Scientist: The target is an ArsR family transcriptional regulator from Pseudomonadota: MDAFSIQKARREQTRWRVLCWLDAHRPERMTDLALLALVQTLYQDATIHELQRELDYLADRNLLSIKRKGERWAMRLTYQGVDIVEYTVPCPDGIGRPKNPA

The starting nanobody, numbered sequentially along the chain, is: EVQLVESGGGLVQPGGSLRLSCAASGGTSSIYIWGWFRQAPGKEREFVAAINADEGTTAYADSVKGRFTISADNSKNTAYLQMNSLKPEDTAVYYCAKINRYGGFDWGQGTLVTVSS

Modelled complex:
Amino acid sequence: MDAFSIQKARREQTRWRVLCWLDAHRPERMTDLALLALVQTLYQDATIHELQRELDYLADRNLLSIKRKGERWAMRLTYQGVDIVEYTVPCPDGIGRPKNPA
Amino acid sequence: EVQLVESGGGLVQPGGSLRLSCAASGGTSSIYIWGWFRQAPGKEREFVAAINADEGTTAYADSVKGRFTISADNSKNTAYLQMNSLKPEDTAVYYCAKINRYGGFDWGQGTLVTVSS
């Protein structure tokens, strides 16, 4: 797997895992620092900037909403995001949802 | 199906210590990340600490960093949260979680920690 494919897979996996973690945490919001901590258990070198890019990606697609308080972000799934995680709608490109639910 | 049982909660004075345990049974070879979360009355549930069961990598909320330590004993399918220098604002029900490879959580029932003089 080349470097481009590895980075693409990492972005797509990060997006999917963020959606799943927010779903499990509902109805409460989860902060970007908490999400970063979880991502870092998978990708030790993950940065806050990297995570915030993926959060913006998901927010731009209306899969989560972001509440910003100074430098800290808090996220919650939208209905559309819940539909992705629950496999009730097709998954858009750019999100690494497994073919079958776990 | 994984079942999680927390223990070790109780009443403690400020500055005191407690050690929480979370024992898992059933299907535990698939546990990927252990997590601890807490919820104070009338507040949202918040992240406390996590450990990658395979690699030992840990992460902490800023509010507990330096005071709390997460660890795991894979031979016992158990995670621990050592809580030192406890403050009244640490008062909460503490939940352990198993986080699978797809990012979902299995939750324990919770154990109450009360920090009060």

Colleague: All structures and binding outcomes here are computed estimates, and none has been measured.

Scientist: The first mutant changes the nanobody's Thr57 to Tyr and Ala59 to Thr in CDR2, and Ile99 to Glu in CDR3. Thr57 rests on target Thr41 and Gln44, Ala59 on target Ala37, and Ile99 on target Trp21. Should I expect these to leave binding intact, or change it?

Colleague: Change it for the better, by prediction, so all three carry forward as the running best. Tyr57 covers the same residues as threonine. Thr59 hydrogen-bonds to the backbone of target Ala37 and also reaches Gln40, while Glu99 forms a salt bridge with target Arg17. Pairing up those polar groups plausibly helps, though this mutant can't apportion the credit.

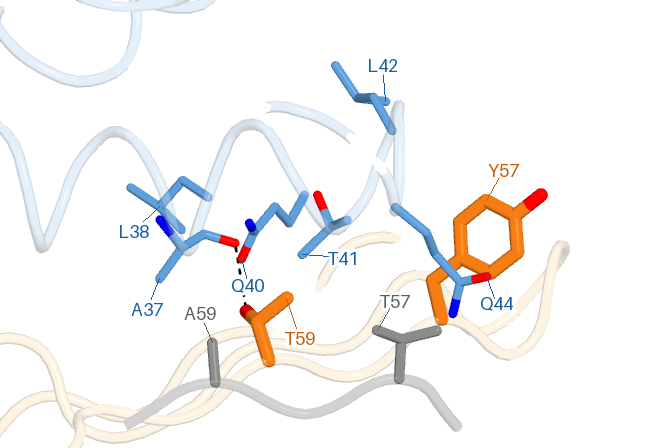
Thr57 to Tyr and Ala59 to Thr beside target Ala37, Gln40, Thr41 and Gln44, with old side chains gray, new ones orange and target residues blue. In every panel, a dashed line is a polar contact in that particular model; the text goes by what most predictions agree on, which may be fewer bonds.

Scientist: Ser29, in the nanobody's CDR1, has no lasting contact with the target. Should Ser29 to Phe be avoided?

Colleague: Yes, predicted binding drops sharply, and no reliable complex emerges. The contacts don't explain why.

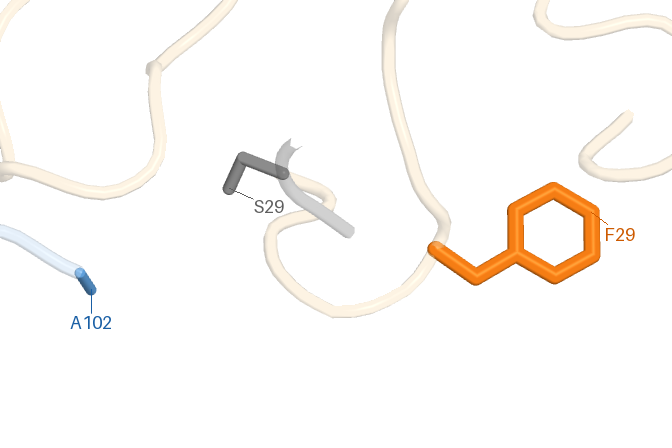
Ser29 to Phe, overlaid on the earlier design's pose, with target Ala102.

Scientist: Phe105 in CDR3 lies against target Trp21, Ala24 and Leu38. How would Phe105 to Tyr change the interaction?

Colleague: It would be expected to weaken it greatly, leaving the docking uncertain. That patch is largely nonpolar, so the added hydroxyl may be crowded, or buried without a partner.

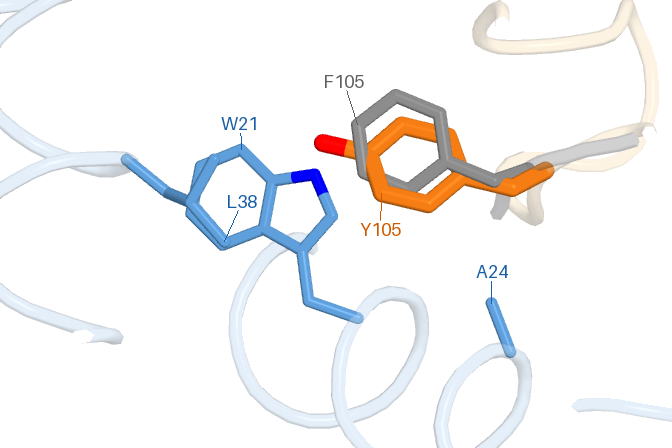
Phe105 to Tyr near target Trp21, Ala24 and Leu38.

Scientist: Take Tyr32 to Arg, Tyr57 to Arg and Thr59 to Ala together. Tyr32 in CDR1 now has no steady contact, Tyr57 covers target Thr41 and Gln44, and Thr59 bonds to target Ala37. True or false: relative to the running best, these would favor binding.

Colleague: False; the prediction is weaker binding. Arg32 finds no stable partner, while Arg57 hydrogen-bonds to the backbone of target Thr41 and Leu42 and touches Gln44. Ala59 gives up the bond to target Ala37 and the contact with Gln40, and the nanobody's Arg45 loses a backbone bond to target Glu28. The new bonds apparently don't cover the losses.

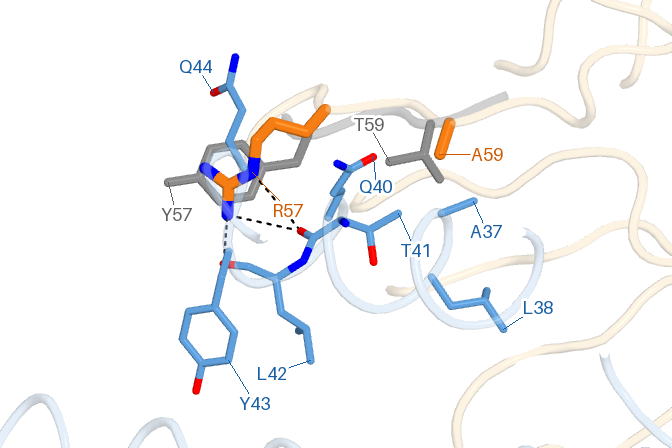
Tyr57 to Arg and Thr59 to Ala beside target Ala37, Gln40, Thr41, Leu42 and Gln44.

Scientist: Tyr102 in CDR3 leans on target Pro101. Is Tyr102 to Asp enhancing, neutral or detrimental for affinity?

Colleague: Strongly detrimental in the prediction, with no trustworthy binding mode. A short, charged side chain may be costly to shield from water beside that proline.

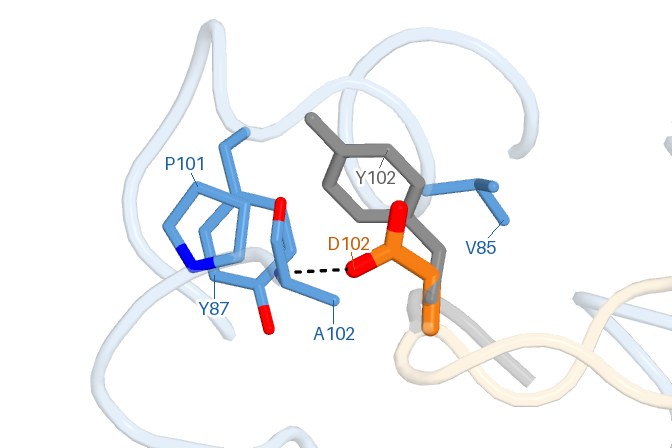
Tyr102 to Asp near target Val85, Tyr87, Pro101 and Ala102.

Scientist: Back to Tyr57, on target Thr41 and Gln44. Should I expect Tyr57 to Met to preserve binding, or change it?

Colleague: Change it, much for the worse: the modelled complex becomes unreliable. Flexible methionine may be a poor substitute for a flat ring with a polar tip on these polar residues.

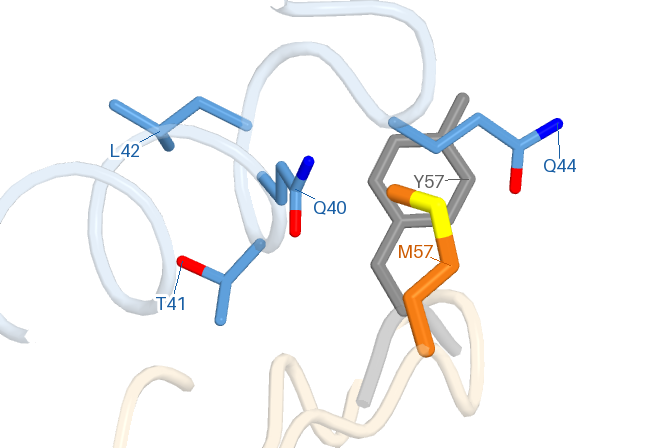
Tyr57 to Met beside target Gln40, Thr41, Leu42 and Gln44.

Scientist: The nanobody's Glu99 makes the salt bridge with target Arg17. Should Glu99 to Pro be avoided?

Colleague: Yes, computed binding falls steeply, with no convincing placement. Proline cannot pair with arginine's charge, and its constrained backbone could distort the base of CDR3.

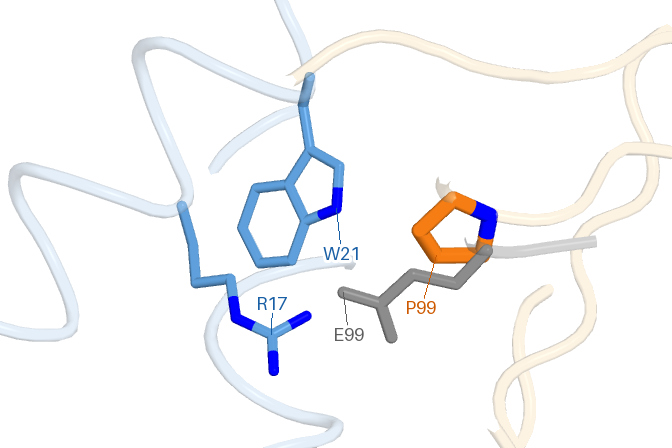
Glu99 to Pro, overlaid on the earlier design's pose, with target Arg17 and Trp21.

Scientist: Consider Ser29 to Tyr, Ile33 to Trp and Phe105 to Trp. Ser29 has no regular partner, Ile33 in CDR1 touches target Leu42, and Phe105 meets target Trp21, Ala24 and Leu38. How would these change the interaction?

Colleague: They are predicted to weaken it greatly, and no dependable pose remains. All three add bulk, so crowding is plausible, but no single change can be blamed.

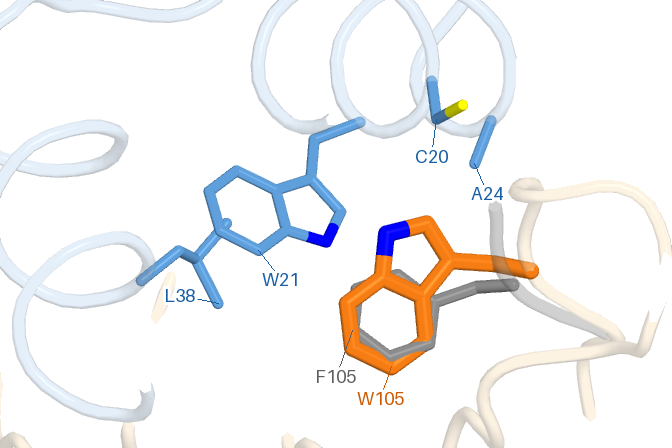
Phe105 to Trp, overlaid on the earlier design's pose, with target Cys20, Trp21, Ala24 and Leu38.

Scientist: Now Tyr57 to Ile, Thr59 to Ala and Phe105 to Tyr. The old residues engage target Thr41 and Gln44, Ala37 and Gln40, and the Trp21 patch, respectively. True or false: this mutant would favor binding over the running best.

Colleague: False; modelled binding is far poorer and the docking unresolved. Phe105 to Tyr does that alone, so we learn little about the other two changes.

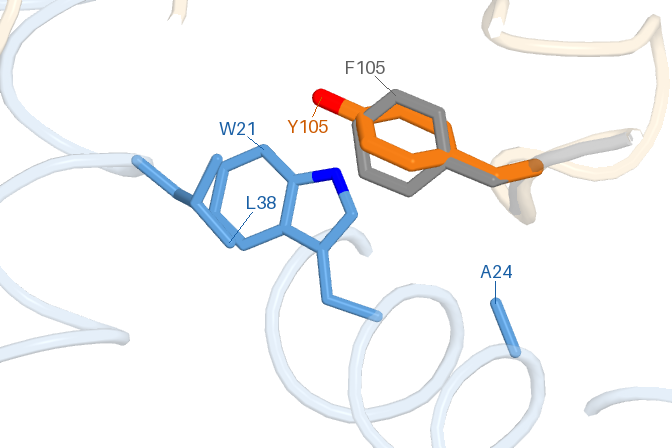
Phe105 to Tyr, overlaid on the earlier design's pose, with target Trp21, Ala24 and Leu38.

Scientist: How would you classify Tyr57 to Val alone, replacing the ring over target Thr41 and Gln44: enhancing, neutral or detrimental?

Colleague: Very detrimental to predicted affinity, with no credible complex. Valine offers neither the ring's breadth nor a polar group, and either could matter here.

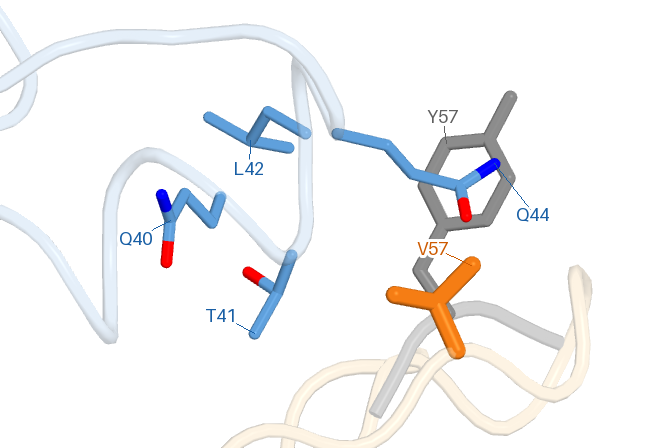
Tyr57 to Val beside target Gln40, Thr41, Leu42 and Gln44.

Scientist: Gly104 in CDR3 just grazes target Cys20 and Ala24. Should I expect Gly104 to Ser to leave binding intact, or change it?

Colleague: Change it, and much for the worse by prediction; the nanobody has no clear placement. There may be no room for a side chain against that helix, or the loop may need a bend that glycine makes most easily.

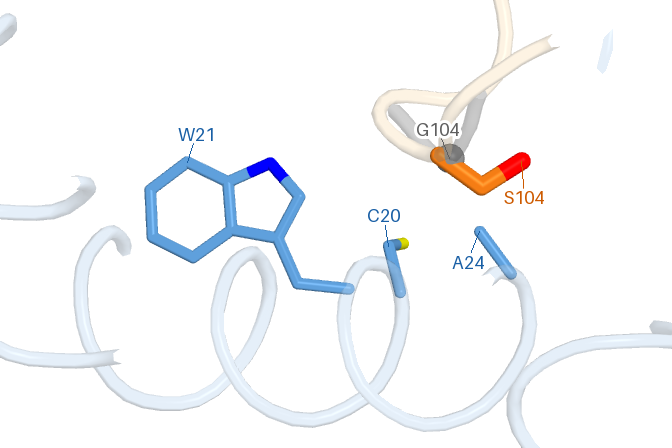
Gly104 to Ser near target Cys20, Trp21 and Ala24.

Scientist: The nanobody's Ile33 sits against target Leu42. Should Ile33 to Leu be avoided?

Colleague: Yes, expected binding drops a long way and the pose becomes doubtful. The two are equal in size and both hydrophobic, which suggests that isoleucine's branching near the backbone matters for the fit.

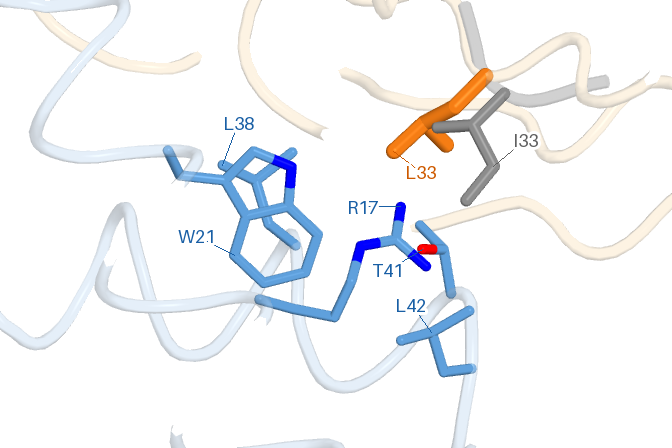
Ile33 to Leu near target Trp21, Leu38, Thr41 and Leu42.

Scientist: Tyr57 to Thr restores the starting residue in place of the ring on target Thr41 and Gln44. How would that change the interaction?

Colleague: It would weaken it in the prediction, though less than methionine or valine. Thr57 touches target Gln44 but no longer Thr41. The nanobody's Glu99 gains packing against target Arg17, while its Arg45 loses the backbone bond to target Glu28. This isolates a benefit of tyrosine, probably its wider coverage. Threonine's advantage over similarly shaped valine hints that polarity helps too.

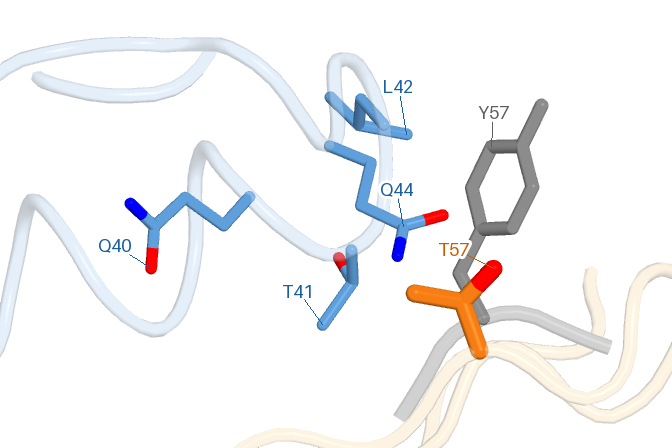
Tyr57 to Thr beside target Gln40, Thr41, Leu42 and Gln44.

Scientist: Arg101 in CDR3 touches target Ala102. True or false: relative to the running best, Arg101 to Ser would favor binding.

Colleague: True, as computed, and this mutant becomes the running best. Ser101 keeps the same contact, so the contacts don't explain the gain. Perhaps it helps to shed a long, positive side chain that has no salt bridge to make.

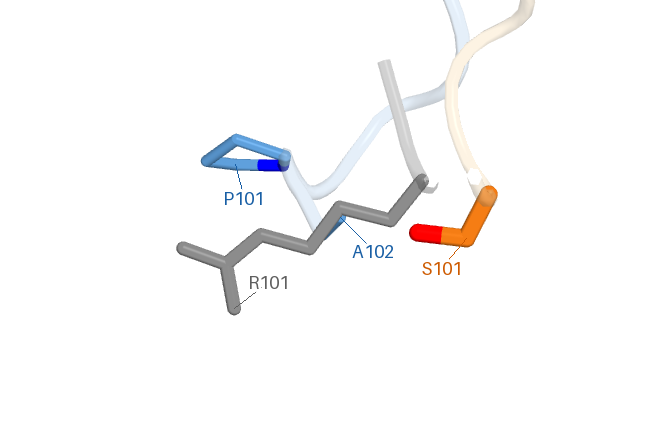
Arg101 to Ser near target Pro101 and Ala102.

Scientist: The nanobody's Tyr102 now hydrogen-bonds through its backbone to target Trp16 and rests on target Ala102. Is Tyr102 to Gln enhancing, neutral or detrimental?

Colleague: Strongly enhancing for predicted affinity, so it joins the running best. Gln102 keeps the bond to target Trp16 and drops the contact with target Ala102, so no added contact accounts for the gain. The site may suit a side chain slimmer than tyrosine, yet longer than aspartate and uncharged, although aspartate was tried with Arg101 still present.

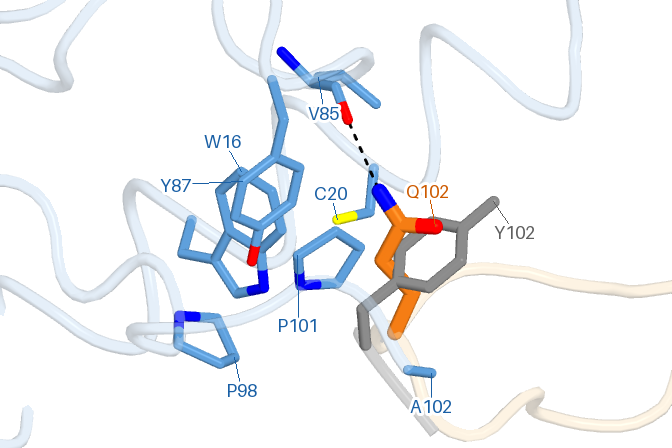
Tyr102 to Gln near target Trp16, Tyr87, Pro98, Pro101 and Ala102.

Scientist: The nanobody's Ser29 still has no steady contact. With this CDR3, should I expect Ser29 to Phe to leave binding intact, or change it?

Colleague: Change it, again much for the worse, with no reliable predicted complex. The effect may be indirect, through the shape of CDR1, since the contacts offer no explanation.

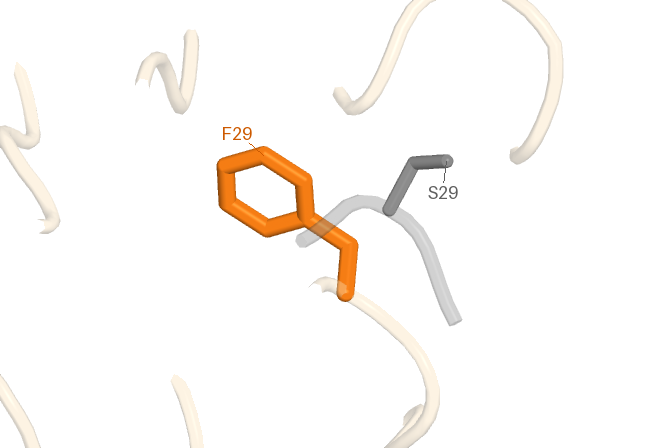
Ser29 to Phe, with no target residue close enough to be drawn.

Scientist: Ile51 in CDR2 only brushes target Thr41. Should Ile51 to Arg be avoided?

Colleague: Yes, predicted binding falls sharply and the docking is unsettled. This isoleucine usually points into a nanobody's core, so a long, charged replacement could disturb the support for CDR2.

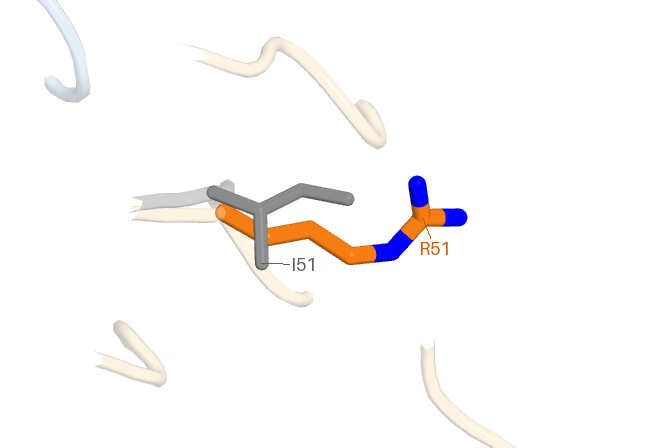
Ile51 to Arg, with no target residue near enough to appear.

Scientist: Take Tyr32 to Arg, Tyr57 to Arg and Gln102 to Tyr. Tyr32 lacks a stable partner, Tyr57 covers target Thr41 and Gln44, and Gln102 has its backbone bond to target Trp16. How would these change the interaction?

Colleague: They would be expected to weaken it greatly. Arg32 lands near target Arg17, where like charges could repel. Arg57 still touches target Thr41 and Gln44, and Tyr102 keeps the backbone bond and meets target Pro101, but the nanobody's Ile33 loses contact with target Thr41. Undoing the favorable change to Gln102 probably contributes, while the arginines' share is unclear.

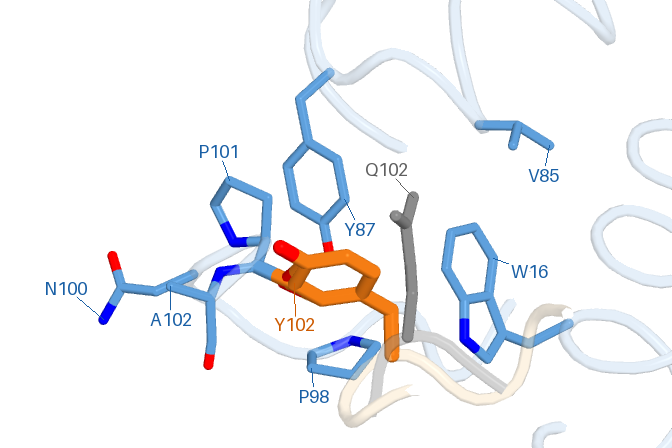
Gln102 to Tyr near target Trp16, Tyr87, Pro98, Pro101 and Ala102.

Scientist: Which design comes out best overall?

Colleague: The one carrying Thr57 to Tyr, Ala59 to Thr, Ile99 to Glu, Arg101 to Ser and Tyr102 to Gln. It is predicted to bind far better than the start, with a confidently modelled interface: EVQLVESGGGLVQPGGSLRLSCAASGGTSSIYIWGWFRQAPGKEREFVAAINADEGYTTYADSVKGRFTISADNSKNTAYLQMNSLKPEDTAVYYCAKENSQGGFDWGQGTLVTVSS

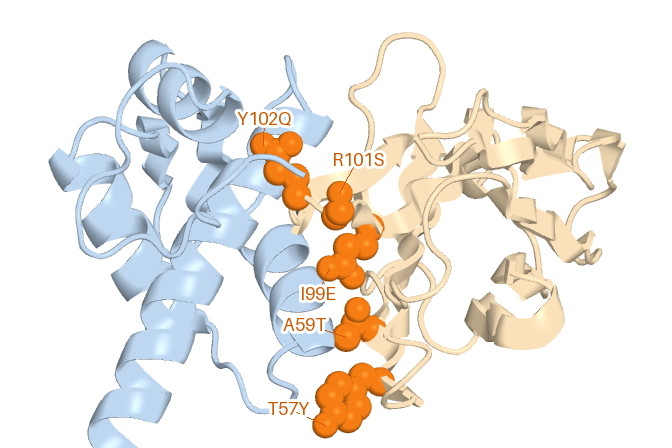
The whole final complex, with the target pale blue, the nanobody pale orange and side chains that differ from the start as orange spheres.

Scientist: So what does this target want from a binder?

Colleague: The predictions favor closely fitting hydrophobic side chains on its helices: the nanobody's Phe105 on target Trp21 and Leu38, and its Ile33 on target Thr41 and Leu42. The framework takes part too, though it was never varied, with Phe47 on target Ala34, Ala37 and Leu38, Phe37 and Arg45 on target His25, and Trp107 on target Ala24.

Around that patch, they favor tyrosine at nanobody position 57, over target Thr41 and Gln44. Thr59 supplies a hydroxyl for the backbone of target Ala37, and Glu99 a negative charge for target Arg17, though neither gain was isolated. CDR3 does best with small Ser101, neutral Gln102 and Gly104, while the backbone at 102 and 103 bonds to target Trp16, Arg17 and Trp21.

In the nanobody, they argue against phenylalanine at 29, leucine at 33, arginine at 51, methionine or valine at 57, proline at 99, aspartate at 102, serine at 104 and tyrosine at 105. Positive charge near target Arg17 also looks risky. Even conservative changes, or ones with hardly any target contact, can undo the predicted fit.